Biochemist: A tyrosine sits on the strands of this site, with a leucine and a second tyrosine nearby and charged side chains around them. The target is the ribosomal subunit interface protein from Priestia, possibly just one domain of it.

Its sequence is: MKIQFRGHNFELPQTTRKYIISKVPVLEHLSQENVKVYISVMKFQCNFKLEVLLYGENQPRMNEESISKDLDSALSLINSRLENNFKRLKKSKAVEI

The starting design, a 75-residue minibinder, is: SDEMKKYRVKTAAEAEARARKAKEKYGLKPAEEEFTDEDGNETTLIFRDPDGNKVIIETIRKPDGTYKVIVVVFH

Here is the predicted structure of the unmutated complex.
Amino acid sequence: MKIQFRGHNFELPQTTRKYIISKVPVLEHLSQENVKVYISVMKFQCNFKLEVLLYGENQPRMNEESISKDLDSALSLINSRLENNFKRLKKSKAVEI
Amino acid sequence: SDEMKKYRVKTAAEAEARARKAKEKYGLKPAEEEFTDEDGNETTLIFRDPDGNKVIIETIRKPDGTYKVIVVVFH
């Protein structure tokens, strides 16, 4: 799994990138597969906007966003949205034994 | 599917032509983001189509001198 980061008005040193990954644990389920991830973090006024794009061979494509007044809340929300998409896709593939 | 396509081509000119065809097919605006990996072998461009959908065009130079072009449409 390869993760690309882009910051807009917000610095993303390696420590912050590791923190972001630790707060989006759904990505650990995908680390066992050939997946590419794009993560954008924008800080504006009193808000953070996060965007995650996921794609890869034989993997569902996901494009999720979150907005919150603090980074931890935005991370928790985007992880929940990604989990919900993953669960829905897994249920629709449940016919595959 | 038509939403994620991979192409293998022999030259940089062919890779550029493939990327240009994708830009024309989807009516892409100028790229919003550009990433190049640390080795300079992989370039990722992020676009929007006229409906606002994200489109990724990725170009990878392989060790054998050939190229891989990946086009991903979100939505």

How do they meet?

Structural biologist: That tyrosine is the target's Y55, and the binder's I56, V72 and F74 rest against it. Binder F35 covers the second, Y38, while binder glutamates pair with target K2, R6, K36 and R61. All structures and binding effects here are computed rather than measured, and may be mistaken.

Biochemist: Each step edits the running best, initially the starting design. What does E42K/I56F do?

Structural biologist: Binder E42 forms salt bridges with target K2 and K36, and I56 lies against target Y55. The pair is predicted to impair binding severely and is dropped. No reliable bound arrangement emerges. A lysine facing two lysines may be repelled, and phenylalanine may crowd the tyrosine, but the effects can't be separated.

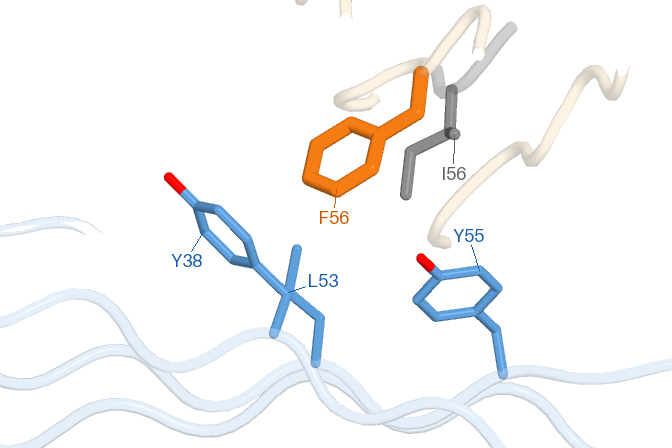
Binder edit I56F beside target Y38, L53 and Y55, with the old side chain gray, the new one orange and target residues blue. In every panel, a dashed line is a polar contact in that particular model; the discussion ignores those that don't recur across predictions.

Biochemist: What about F35D?

Structural biologist: The binder's ring lies across target Q4, R6 and Y38. Replacing it is predicted to impair binding greatly, so F35 stays. The variant can't be placed with confidence; presumably a small, charged aspartate is a poor substitute for a broad nonpolar surface.

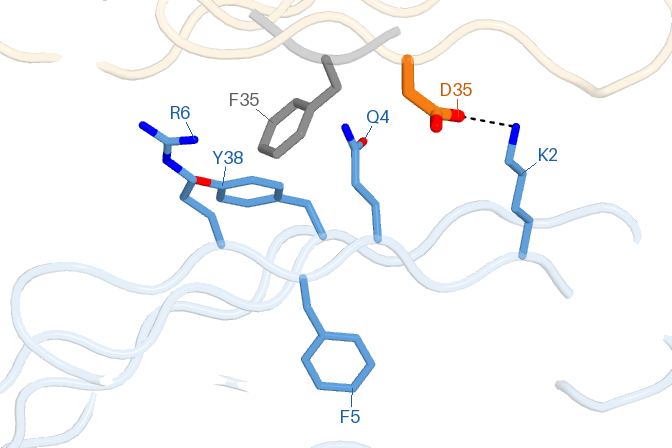
Binder edit F35D with target K2, Q4, F5, R6 and Y38.

Biochemist: And E3D, which shortens an acid?

Structural biologist: Binder E3 leans on target R61 and pairs with its charge. Predicted binding is essentially unchanged, and the edit isn't kept. Aspartate makes the same contacts, suggesting that either length reaches the flexible arginine.

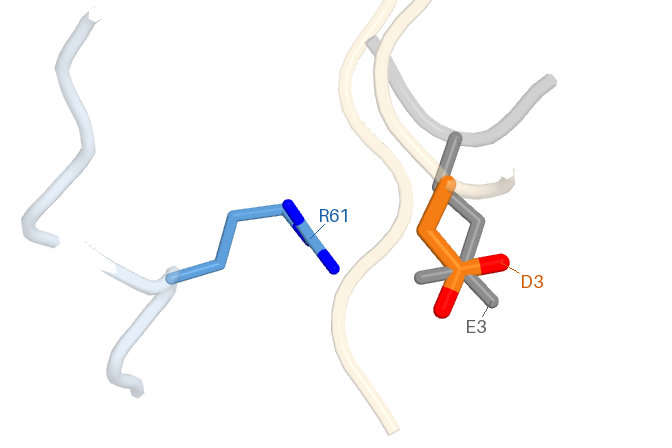
Binder edit E3D with target R61.

Biochemist: How does the same shortening fare in E42D?

Structural biologist: Here the binder's glutamate bridges target K2 and K36. The prediction is about level, so the starting design stands. Aspartate holds only K36, and contacts shift around target E57. One salt bridge from this position may be enough.

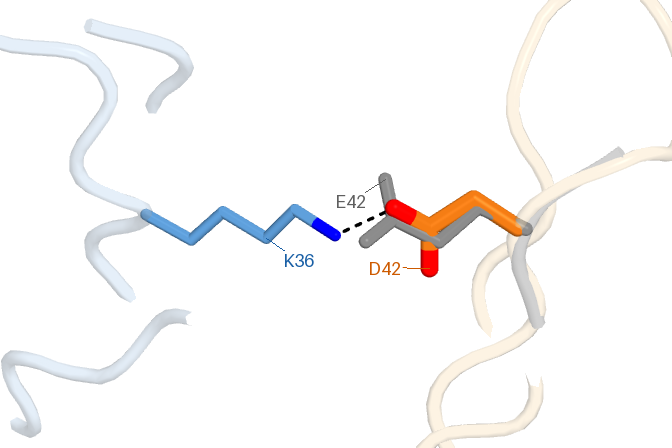
Binder edit E42D with target K36, the old binder laid onto the new pose.

Biochemist: What happens with K6V?

Structural biologist: Binder K6 touches target E57 and forms a salt bridge with it. The edit leaves predicted binding much as it is and isn't adopted. Valine still touches E57, while binder R8 and K68 take up the charge pairing, which probably compensates.

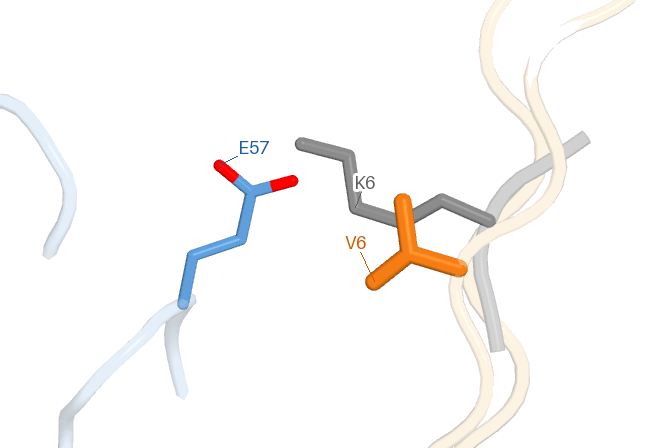
Binder edit K6V with target E57.

Biochemist: The next step is L45Q/K54P. Where do those sit?

Structural biologist: L45, on the binder's third strand, has no lasting target contact; K54, on the fourth, pairs with target E51. Together the edits are predicted to improve binding, and both enter the running best. Q45 also stays clear of the target, whereas P54 nestles against target L53 and N63. Binder R48 takes over E51, and binder K68 pairs with target E57. Proline often disrupts strands, but here its ring may add useful packing while a neighbor supplies the charge. Still, neither edit can be credited alone.

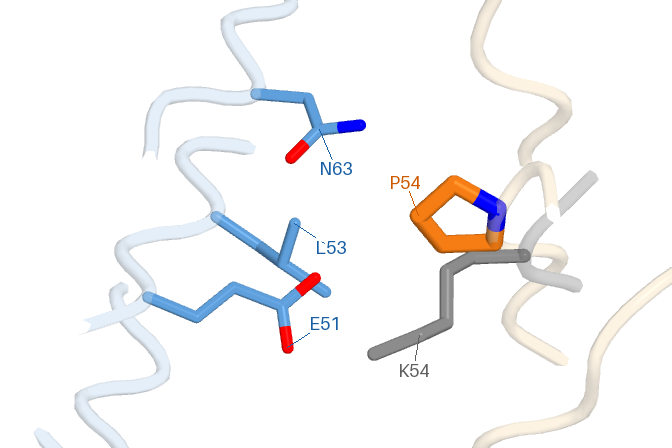
Binder edit K54P with target E51, L53 and N63.

Biochemist: What does S1V do on that background?

Structural biologist: The binder's first serine makes no consistent contact with the target. No real change in binding is predicted, and serine stays. Valine finds no partner either, and although binder D2 gains a salt bridge with target R61, that brings no evident advantage.

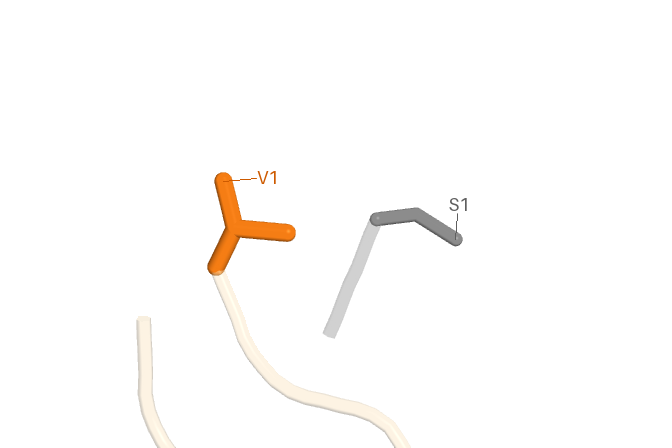
Binder edit S1V, the old binder laid onto the new pose, with no target residue near enough to draw.

Biochemist: And P54G?

Structural biologist: That removes the binder ring touching target L53 and N63. It is predicted to impair binding sharply, so proline remains. There is no trustworthy pose to inspect. Unlike either lysine or proline, glycine offers no side chain to the target, and its flexibility may loosen the strand.

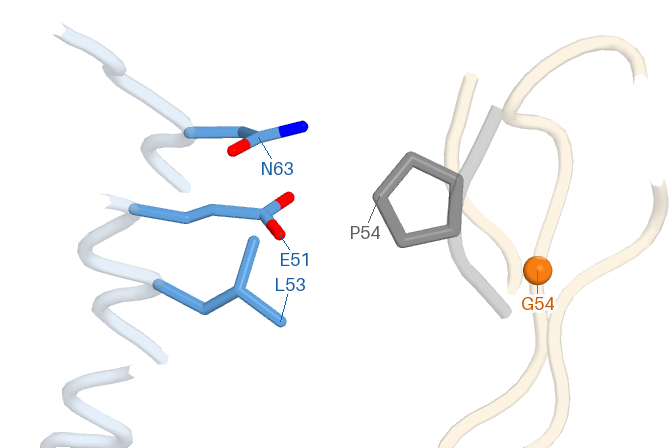
Binder edit P54G with target E51, L53 and N63.

Biochemist: How about E34N, on the second strand?

Structural biologist: Binder E34 only grazes target R6. Predicted binding hardly moves, and the edit is left behind. Asparagine has no persistent contact, so this side chain probably contributes little to the interface.

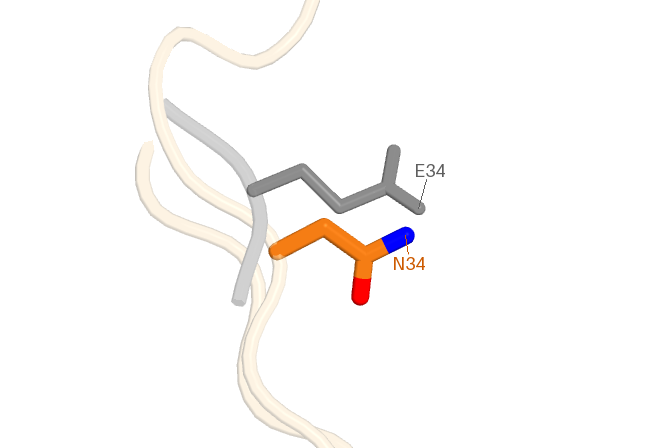
Binder edit E34N, with no target residue near enough to draw.

Biochemist: What comes of E3L/I56H?

Structural biologist: In the running best, E3 just brushes target R61, while I56 sits against target Y55. This combination is predicted to impair binding heavily and is rejected. Its placement is uncertain. Both steps that put a ring at binder position 56 fare badly, hinting that isoleucine's shape suits the spot, but each includes another edit that could be responsible.

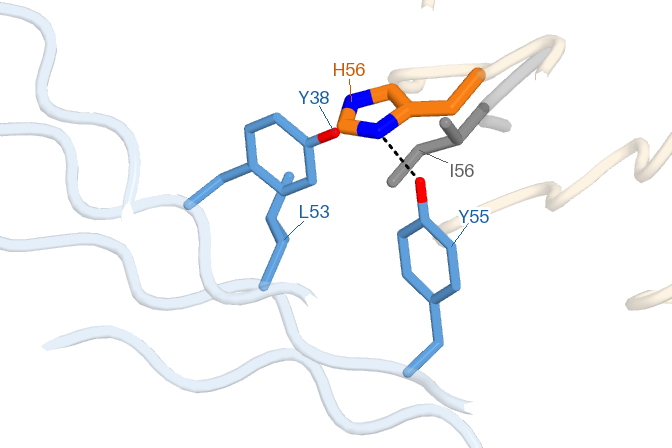
Binder edit I56H with target Y38, L53 and Y55.

Biochemist: F35V exchanges one nonpolar side chain for another. What follows?

Structural biologist: Binder F35 spans target Q4, R6 and Y38. Valine is predicted to impair binding, though less drastically than aspartate does on the starting design, and it isn't kept. It barely reaches Q4 and misses the other two. Nonpolar character alone seems insufficient; the position apparently needs the ring's reach as well.

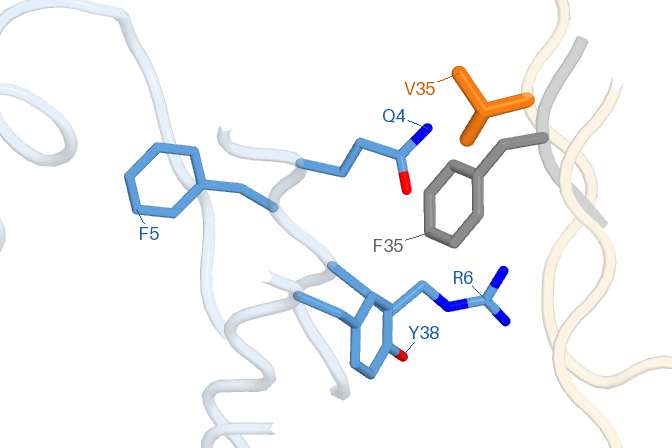
Binder edit F35V with target Q4, F5, R6 and Y38.

Biochemist: And E58K?

Structural biologist: Binder E58 lies along target K36 and Y55, forming a salt bridge with the lysine. The reversal is predicted to impair binding severely, so glutamate stays. No dependable complex is modelled. The likely cause is that attraction to K36 becomes repulsion, right beside the tyrosine.

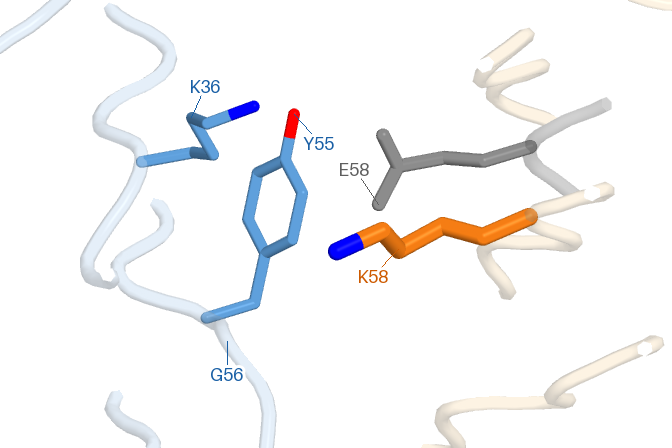
Binder edit E58K with target K36, Y55 and G56.

Biochemist: What does E33D do?

Structural biologist: Binder E33 touches target R6 and Y38, with a salt bridge to R6 and a hydrogen bond to target H8. Shortening it is predicted to improve binding, and D33 joins the running best. Aspartate preserves the packing and the salt bridge, but its hydrogen bond goes to Y38. A shorter, less mobile acid may hold the arginine and tyrosine together at a smaller cost in flexibility.

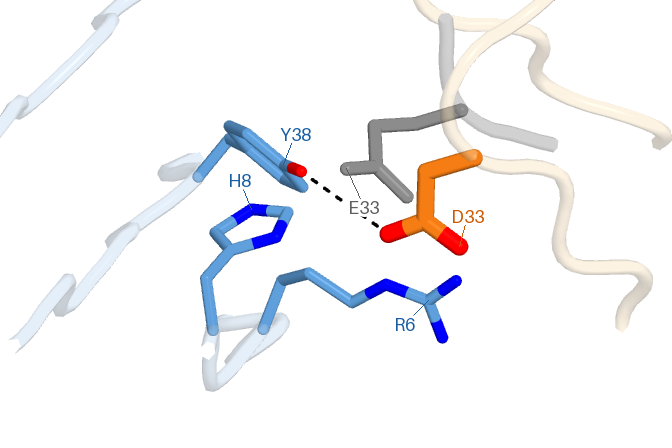
Binder edit E33D with target R6, H8 and Y38.

Biochemist: How does F35D/V73M fare?

Structural biologist: Binder F35 now rests on target Q4 and Y38, and V73 skims target R61. The pair is predicted to impair binding greatly, and neither edit is retained. D35 touches Q4 and gains a salt bridge with target K2, but leaves Y38; M73 still only skims R61. Binder D33 also loses its bonds to target R6 and Y38. Given its earlier result alone, F35D is the likelier cause, and a new salt bridge doesn't seem to replace the ring.

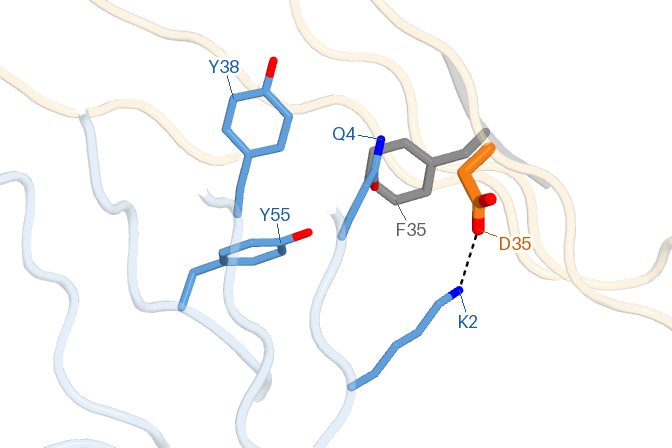
Binder edit F35D with target K2, Q4, Y38 and Y55.

Biochemist: What about K68H, on the fifth strand?

Structural biologist: Binder K68 has a salt bridge with target E57. Histidine there is predicted to improve binding and is carried forward. Yet it makes no stable target contact, and packing is lost between binder V72 and target Y55, and between binder F74 and target L53. The contacts don't explain this gain.

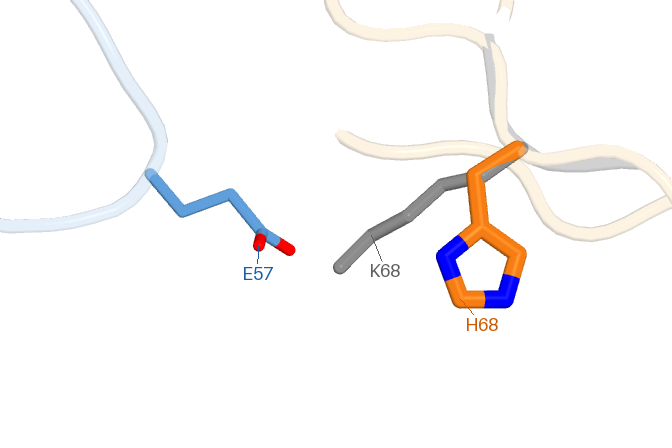
Binder edit K68H with target E57.

Biochemist: And nearby, I70K?

Structural biologist: Binder I70 presses against target E57. The edit is predicted to impair binding by a wide margin, so isoleucine remains. Despite its complementary charge, lysine scarcely meets E57, and binder M4 and K6 lose their packing on that residue too. The branched isoleucine may help seat this target loop in a way that flexible lysine can't.

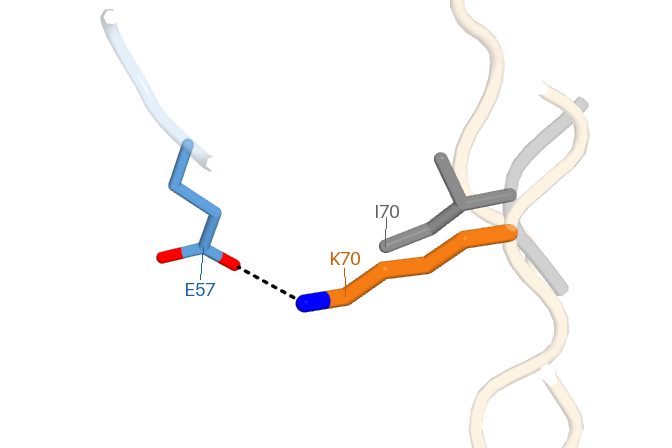
Binder edit I70K with target E57.

Biochemist: What happens with M4E/D33K?

Structural biologist: Binder M4 touches target E57 and R61, while D33 bonds to target R6 and Y38. These edits are predicted to impair binding strongly and are discarded. E4 gains a salt bridge with R61 but leaves E57. K33 still touches Y38 and hydrogen-bonds to the backbone of target F5, but the R6 pairing is gone, and binder F35 slips off Y38. A positive charge beside the arginine is a plausible cause, although M4E may contribute.

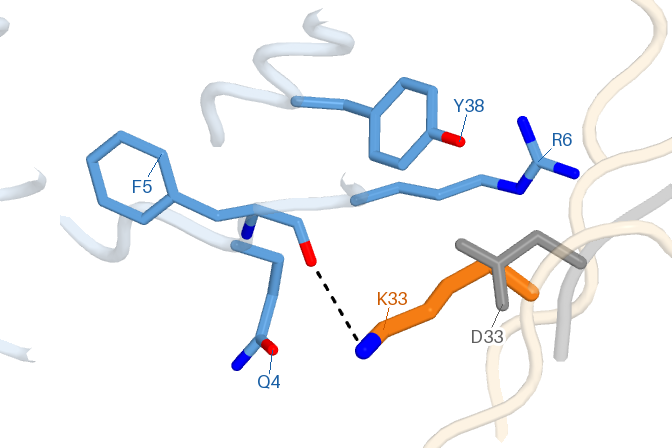
Binder edit D33K with target Q4, F5, R6 and Y38.

Biochemist: Which design comes out best overall?

Structural biologist: The one carrying E33D/L45Q/K54P/K68H, which together are predicted to improve binding greatly over the start, with a confidently modelled interface.

Its sequence is: SDEMKKYRVKTAAEAEARARKAKEKYGLKPAEDEFTDEDGNETTQIFRDPDGNPVIIETIRKPDGTYHVIVVVFH

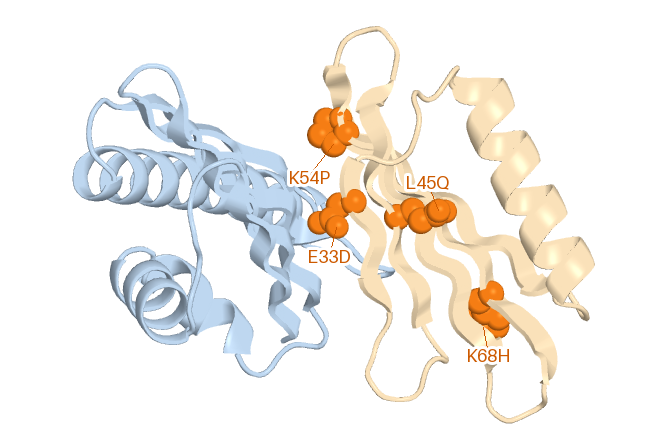
The whole final complex, with the target pale blue, the binder pale orange and side chains that differ from the start as orange spheres.

Biochemist: So what does this target want from a binder?

Structural biologist: The predictions favor nonpolar packing on the target's strands, bordered by acids facing its basic residues. For packing, that means a large ring at binder position 35 over target Q4 and Y38, proline at 54 against target L53, and isoleucine at 70 against target E57. Binder I56, on target L53 and Y55, probably belongs with them, though it only changes alongside other edits. Binder V72 and F74 cover the region around target R61 but go untested.

Among the binder's acids, the favored choices are aspartate at 33 for target R6 and Y38, glutamate at 58 for target K36, and either acid at 42. Binder R48 supplies the opposite charge for target E51. Binder Q45 and H68 belong to the best design without a clear contact role, while positions 1, 3, 6 and 34 tolerate the single edits tried.

The predictions argue against shrinking binder F35, putting glycine at 54, or placing lysine at 58 or 70. Less directly, they also disfavor lysine at 33 or 42 and rings at 56. Giving up a well-fitted nonpolar side chain at 35 or 70 for a possible salt bridge is expected to cost more than it returns.